The site on this DM13 domain-containing protein from Alphaproteobacteria posed a problem of mixed chemistry. Its loops and strands set a tyrosine, a proline and aliphatic side chains beside a charged arginine and other polar groups, so a binder had to cover nonpolar surface without stranding hydrogen-bonding partners. All structures and binding outcomes described here were computed rather than measured.

The target sequence was: MAKKLSAALVTTAAIFLASSLTTANAGPITGNNGHKASGTARLSGSSVKLGSDFRFDGGPDVYVAVRKKGQKVKLISKLKTNSGAQSYKLPTGSKKKDVDQILLWCKRYNVPLGSASPN

The starting minibinder, 73 residues long, was: SEIEEFLREMRRDLRGFPAMLAIVEEFVRSLGEPERERFARDLAFHRAQFRELAEEGEEPVRRFVRRIKRALR

Predicted complex (target, then binder):
Amino acid sequence: MAKKLSAALVTTAAIFLASSLTTANAGPITGNNGHKASGTARLSGSSVKLGSDFRFDGGPDVYVAVRKKGQKVKLISKLKTNSGAQSYKLPTGSKKKDVDQILLWCKRYNVPLGSASPN
Amino acid sequence: SEIEEFLREMRRDLRGFPAMLAIVEEFVRSLGEPERERFARDLAFHRAQFRELAEEGEEPVRRFVRRIKRALR
């Protein structure tokens, strides 16, 4: 029992961790501040991409944004839709390796409603 | 009014968190007419946020109140 559960959990965790480790500049989207958000966010070329698996329960005044380590959030544009594949341009001068978070950001109240750590 | 309905819903949602409810009620009652109008734009969002934050404690609730106050200016 314990060996089978440990092996299954380790295998499942290793699969997910290996998927994260082998998918450079991408990470799972999670909800923040009581919101539900799921799917994959990635940095590709000079773009921020939400995967076709993207789902979000919505909110007021929501923007796609990025944040560099130790810096304030930088807004890109209004979220186009609460689900499905979407693409946005990284701000000029931003490099993929420097992005700490991709965010679904409520501009009106200055709080995240969803986030991913692509690096 | 929409705000009175919001407060009724908060009394239901925060039944187990009377200290948090008091913070929310005191805040909403402190709003002048222009701020009440702007607060009413996002009542569903505020309700959901306060419901979630009440389980985290007083500090998160007060912090969100401060964020709302800034947005209402």

Each trial made one or two swaps in the template, the best binder up to that point.

Trial 1 combined D42->N with R67->Q, and the template was predicted to remain by far the better binder. Binder D42, in a loop, had formed a salt bridge with target R108 and a hydrogen bond to Y109, while binder R67 had bonded to the target's N110 backbone. The variant could not be placed reliably. Losing the salt bridge was a plausible cause, though the swaps were not separated.

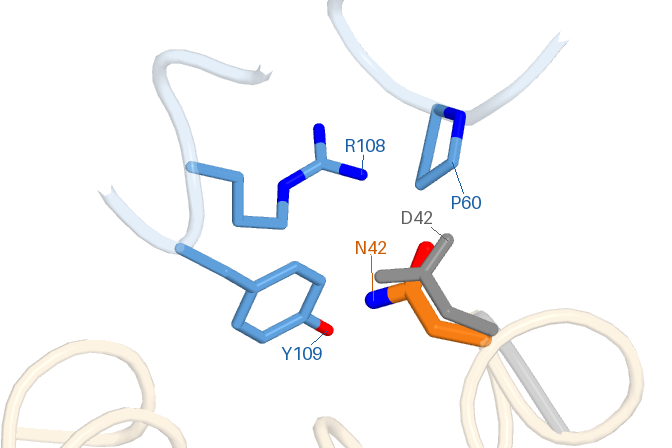
D42->N is overlaid on the earlier pose, with the old side chain gray, the new one orange and target P60, R108 and Y109 blue. The close-ups each come from a single predicted structure, whose polar contacts are dashed; the text counts only contacts that most of the models share.

With F45->L in the sequence in trial 2, predicted affinity was lower. The phenylalanine, on binder helix 4, had rested against target H35, P60, Y109 and L113. No dependable pose emerged, but the smaller leucine probably covered that patch less well.

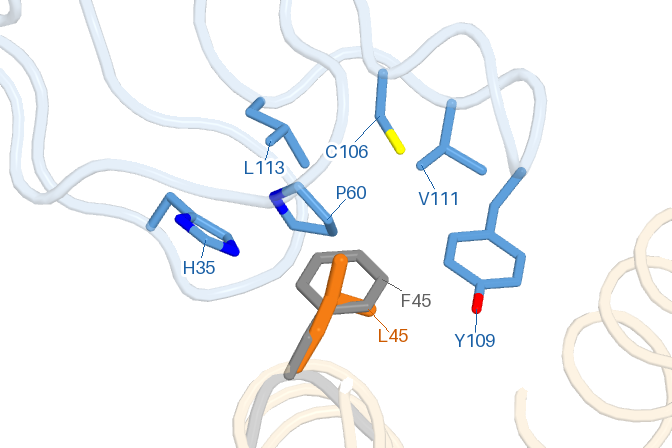
F45->L is overlaid on the earlier pose among target H35, P60, Y109 and L113.

Trial 3 paired F45->L with Q49->N, and the binder was expected to engage the target far less readily. Binder Q49 had only grazed target N33 and H35. The loss exceeded that from F45->L alone, suggesting that glutamine's reach mattered, although the variant's placement was uncertain.

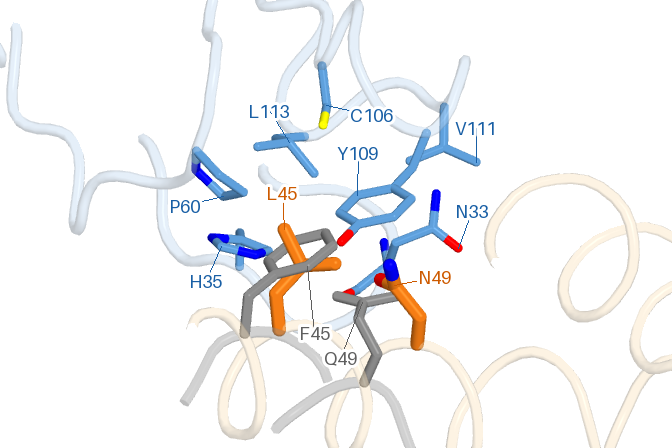
F45->L and Q49->N appear with target N33, H35, P60 and Y109.

In trial 4, D42->M greatly weakened modelled binding. Aspartate had lain against target P60 and Y109 besides making its polar bonds. Methionine offered nonpolar surface but no charge for target R108, which may explain why no convincing complex formed in the model.

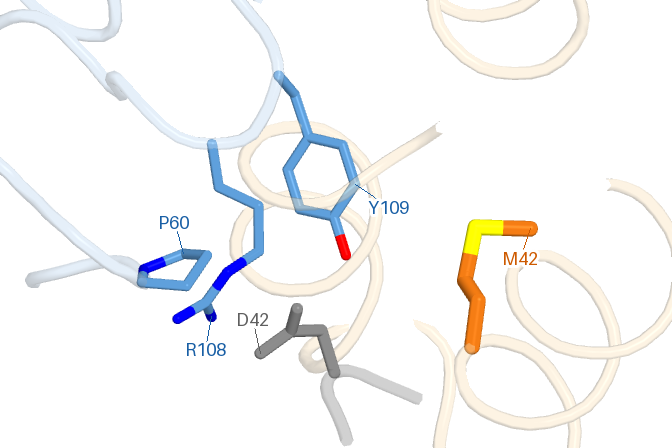
D42->M is overlaid on the earlier pose beside target P60, R108 and Y109.

The complex carrying R41->Q and F45->Y, in trial 5, was computed to be far looser than the template's. Binder R41, on helix 3, had touched target R108 despite their like charges. Any relief of that repulsion was apparently outweighed by lost packing or the new tyrosine hydroxyl; without a trustworthy pose, the cause stayed open.

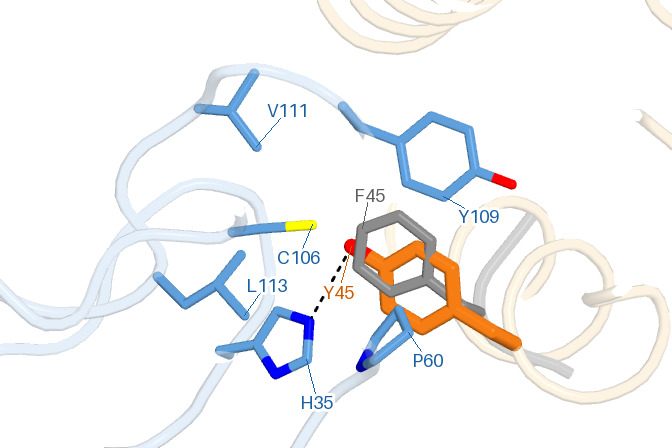
F45->Y is shown among target H35, P60, Y109 and L113.

Trial 6 introduced F45->Y with E52->D, leaving the template the better predicted binder. Binder E52, on helix 4, had leaned on target G34. The variant's position was unresolved, so either a shorter acid or a hydroxyl on a largely nonpolar patch could have been responsible.

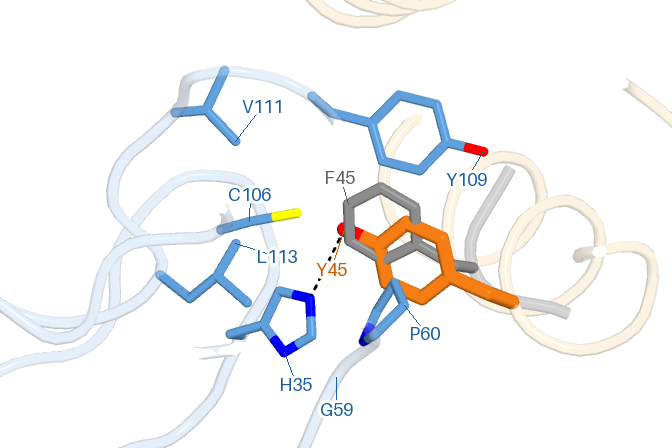
F45->Y appears with target H35, G59, P60 and Y109.

Once L53->F and A71->E were in place in trial 7, computed affinity fell steeply. Binder L53 had made no consistent contact, whereas A71, on helix 5, had sat against target R108 and Y109. Glutamate may have been too large there despite the nearby positive charge, but no reliable structure supported that reading.

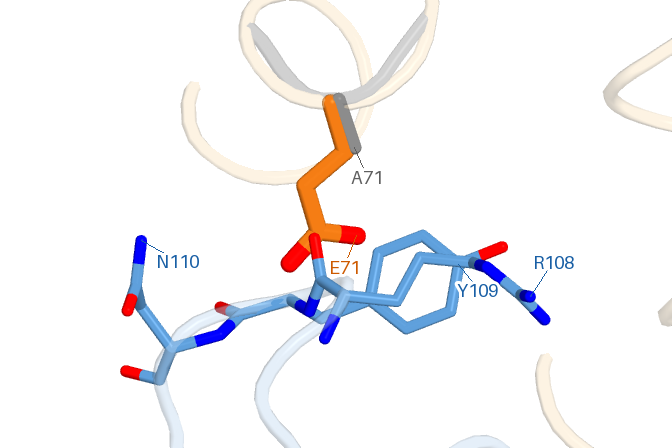
A71->E is overlaid on the earlier pose near target R108, Y109 and N110.

Given L53->K and F64->Y in trial 8, the binder was predicted to bind more readily. Lysine reached from helix 4 to hydrogen-bond with target N33, which leucine could not do. Binder Y64, like the phenylalanine before it, only brushed target Y109, and binder I68 lost its packing on that ring. The new bond was a plausible source of the gain, though neither swap was tested alone. Both entered the template.

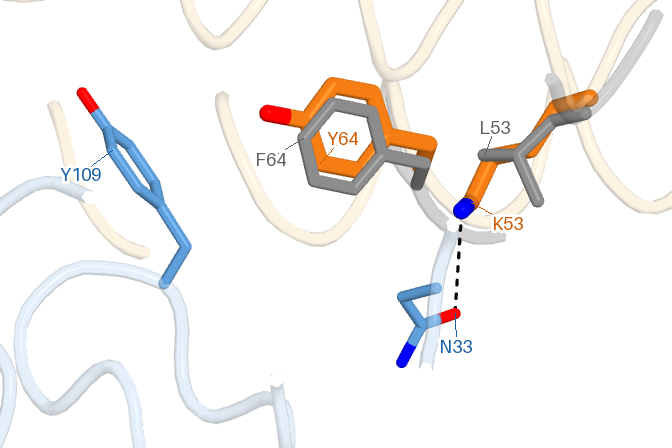
L53->K and F64->Y are shown with target N33 and Y109.

In trial 9, A48->T greatly strengthened predicted binding and was carried forward. Alanine on helix 4 had made no lasting contact, but threonine settled against target G34. Because glycine lacks a side chain, a little more bulk probably filled space against the loop backbone. Elsewhere, binder Y64 gained packing on target V111, and binder I68 returned to target Y109.

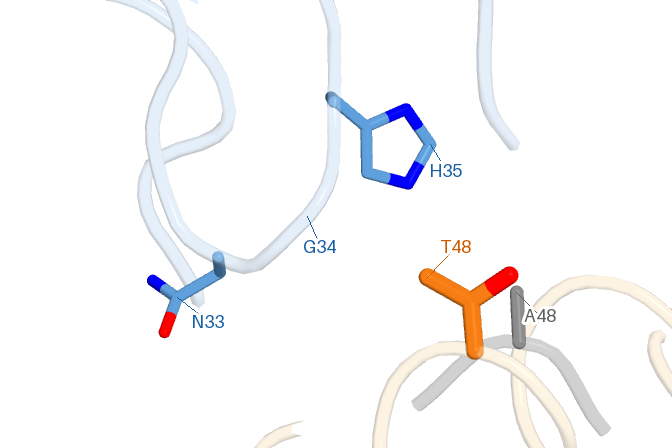
A48->T appears beside target N33, G34 and H35.

The H46->M and Q49->Y variant of trial 10 formed a much weaker modelled complex than the template. Methionine kept histidine's contact with target Y109 but not its hydrogen bond. Tyrosine exchanged glutamine's bond to the target's N33 backbone for packing on N33 and V111, and binder F45 left target C106. Trading polar bonds for bulk seemed costly, though each swap's share was unknown.

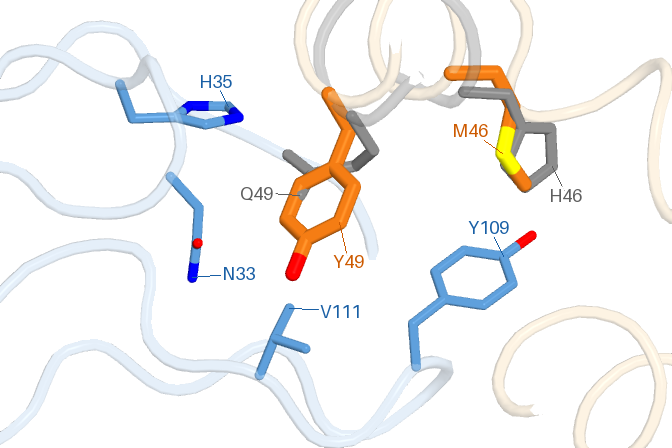
Q49->Y and H46->M are drawn with target N33, H35, Y109 and V111.

After I68->L in trial 11, the template was still expected to bind better. Both isomers touched target Y109 from helix 5. However, binder R41 lost its packing on target R108, and binder R67 replaced Y64 against target V111. Moving the side chain's branch may have disturbed the neighbouring fit.

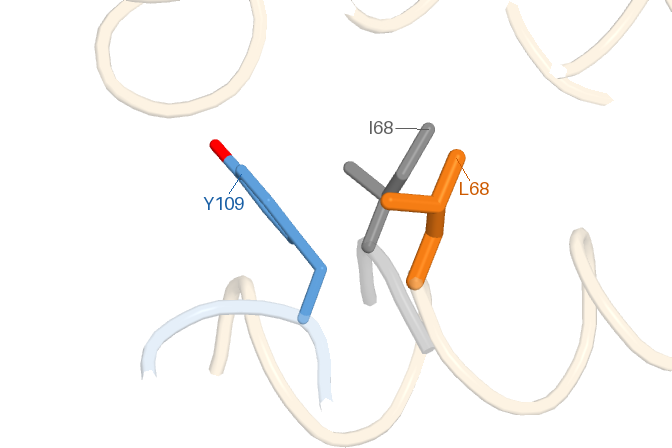
I68->L is shown against target Y109.

With E52->G and A71->R in trial 12, modelled affinity was much lower. Glycine gave up glutamate's contacts with target N33 and G34, and may have loosened helix 4. Arginine stayed against target Y109 and bonded to the backbone of K107 and R108, while binder Y64 lost target V111. The added bonds evidently did not compensate, but neither swap could be blamed alone.

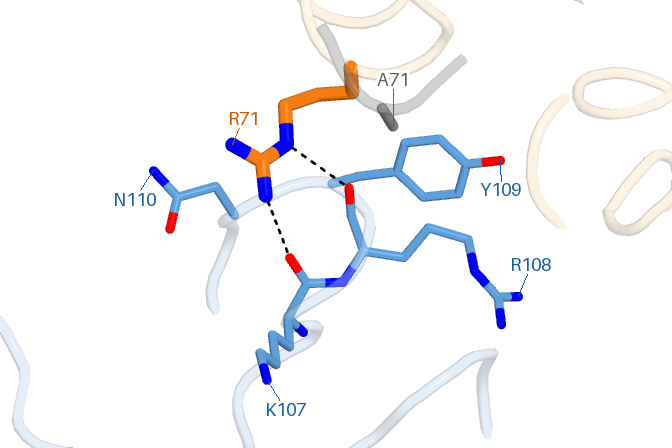
A71->R appears with target K107, R108, Y109 and N110.

Carrying R67->V in trial 13, the binder was computed to bind far less readily. Valine, on helix 5, touched target Y109 but could not replace arginine's hydrogen bond to the N110 backbone. Binder Y64 and I68 also lost their packing on target V111 and Y109, respectively. A backbone bond here seemed to help seat the helix.

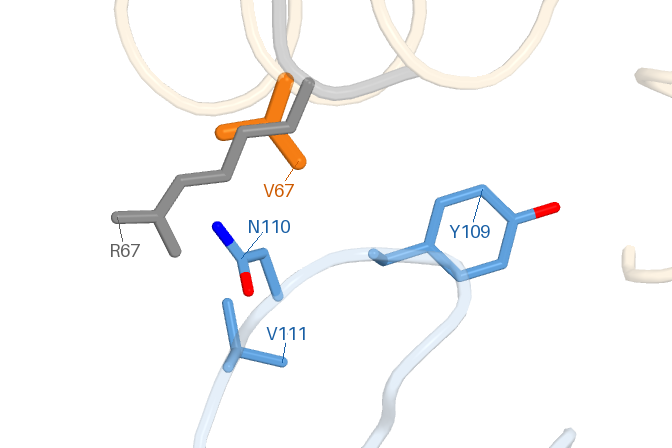
R67->V is drawn beside target Y109, N110 and V111.

In trial 14, E52->A with R67->N strengthened computed binding, and both joined the template. Alanine kept contact with target N33 but not G34. Asparagine lay against target Y109 and bonded to its backbone instead of that of N110, perhaps preserving the anchor that valine lacked. The gain came even though binder R41 no longer packed on target R108 and binder H46 lost its bond to target Y109. The credit belonged to the pair.

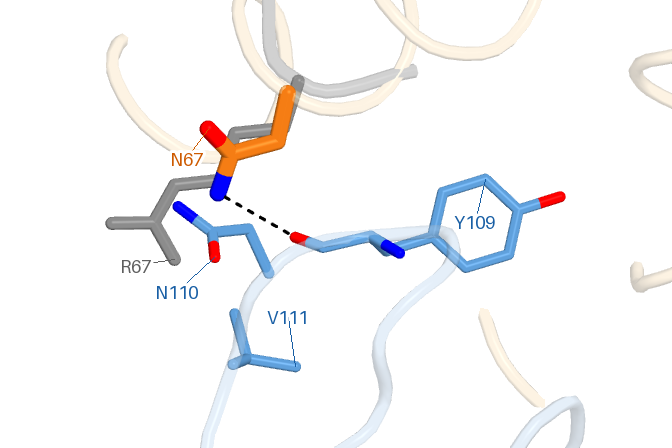
R67->N is drawn beside target Y109, N110 and V111.

The complex with F45->V and A52->H, in trial 15, was predicted to hold far less tightly. Binder F45 had by then spanned target H35, P60, C106, Y109, V111 and L113, whereas valine reached only P60 and Y109. Histidine kept target N33 and added G34, so the shrunken nonpolar contact was the likelier cause.

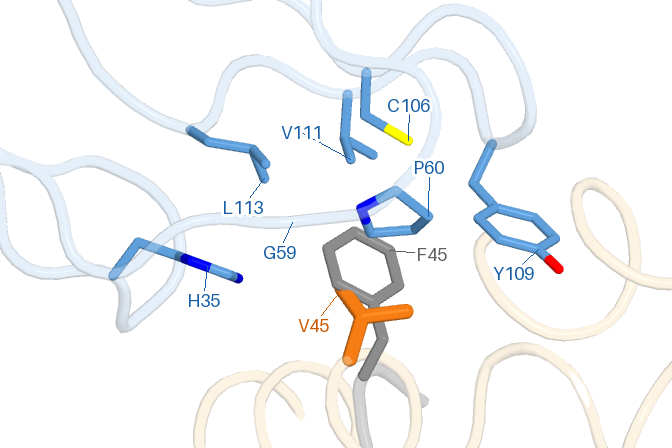
F45->V appears among target H35, P60, C106, Y109, V111 and L113.

In trial 16, D42->Q sharply weakened predicted binding. Glutamine held none of aspartate's contacts with target P60, R108 and Y109, and the binder shifted position. Together with the asparagine and methionine variants, this suggested a need for negative charge that neither polarity nor bulk could meet.

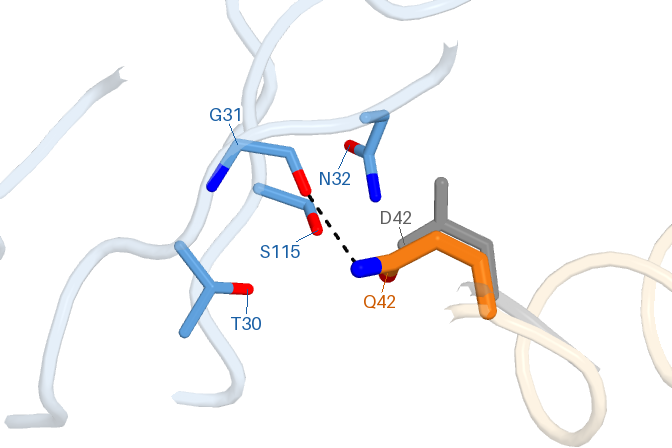
D42->Q is shown with the old binder overlaid on the new pose, near target T30, G31, N32 and S115.

Trial 17 made I68->K, and the template remained much the better binder in the prediction. Lysine still touched target Y109, but binder F45 lost target H35 and C106, and binder A52 lost target N33. A flexible, charged chain probably supported the interface less well than isoleucine.

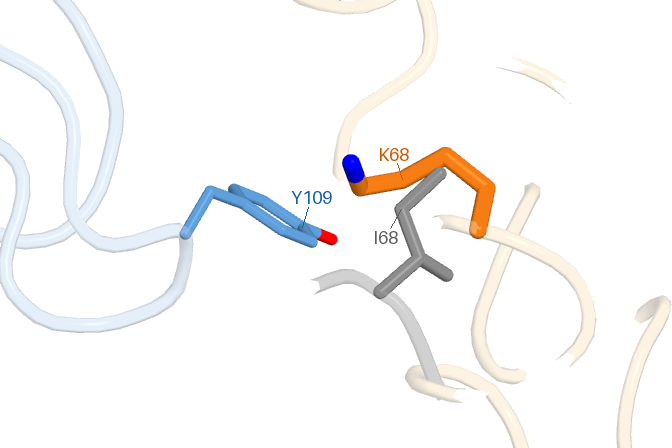
I68->K is shown against target Y109.

Once F45->L and Y64->V were introduced in trial 18, expected affinity dropped a long way. Binder F45 had covered the nonpolar patch, and Y64 had rested on target Y109 and V111. The variant had no credible placement, and removing both rings presumably left too little surface to meet the target.

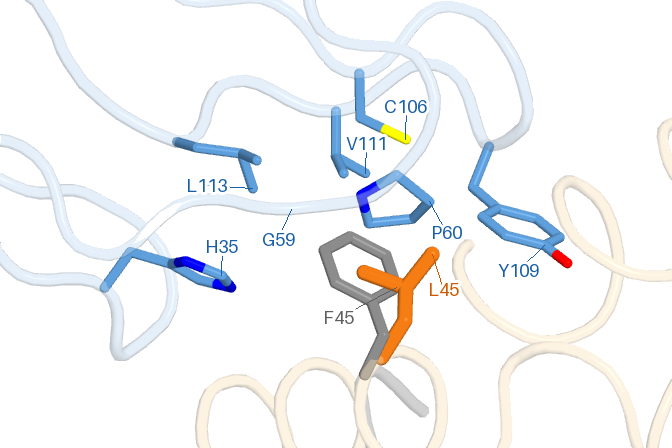
F45->L is overlaid on the earlier pose among target H35, P60, Y109 and V111.

The best design came from trial 14 and carried A48->T, E52->A, L53->K, F64->Y and R67->N. It was predicted to bind far better than the start, with a confidently modelled interface.

Its sequence was: SEIEEFLREMRRDLRGFPAMLAIVEEFVRSLGEPERERFARDLAFHRTQFRAKAEEGEEPVRRYVRNIKRALR

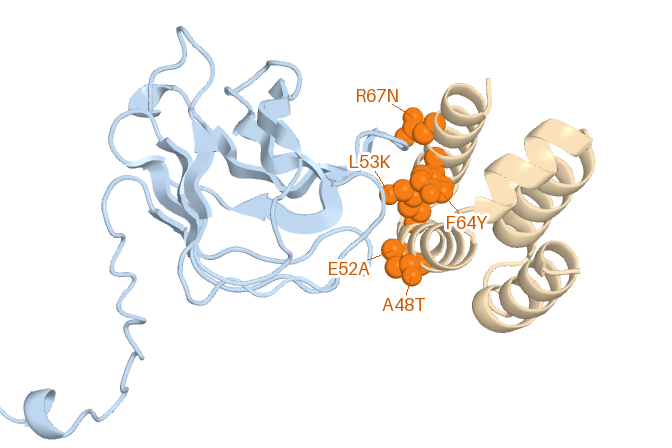
The whole final complex shows the target in pale blue and the binder in pale orange, with side chains changed from the start as orange spheres.

The predictions favored a binder that surrounded target Y109, with aspartate at binder position 42 pairing with target R108 and phenylalanine at 45 covering the nonpolar patch. On helix 5, they favored isoleucine at 68 and a side chain at 67 able to bond to the target backbone. Binder Y64 and A71 completed that face, though neither was tested alone.

Along the target's N33 and G34 loop, the clearest predicted gain came from threonine at binder position 48. Binder Q49 and K53 supplied hydrogen bonds there, and alanine sufficed at 52. The predictions argued against a neutral residue at 42, a smaller one at 45, valine at 67, and leucine or lysine at 68. Tyrosine at 45, replacements at 46 or 49, and large charged residues at 71 also fared poorly, but only in combination with other swaps.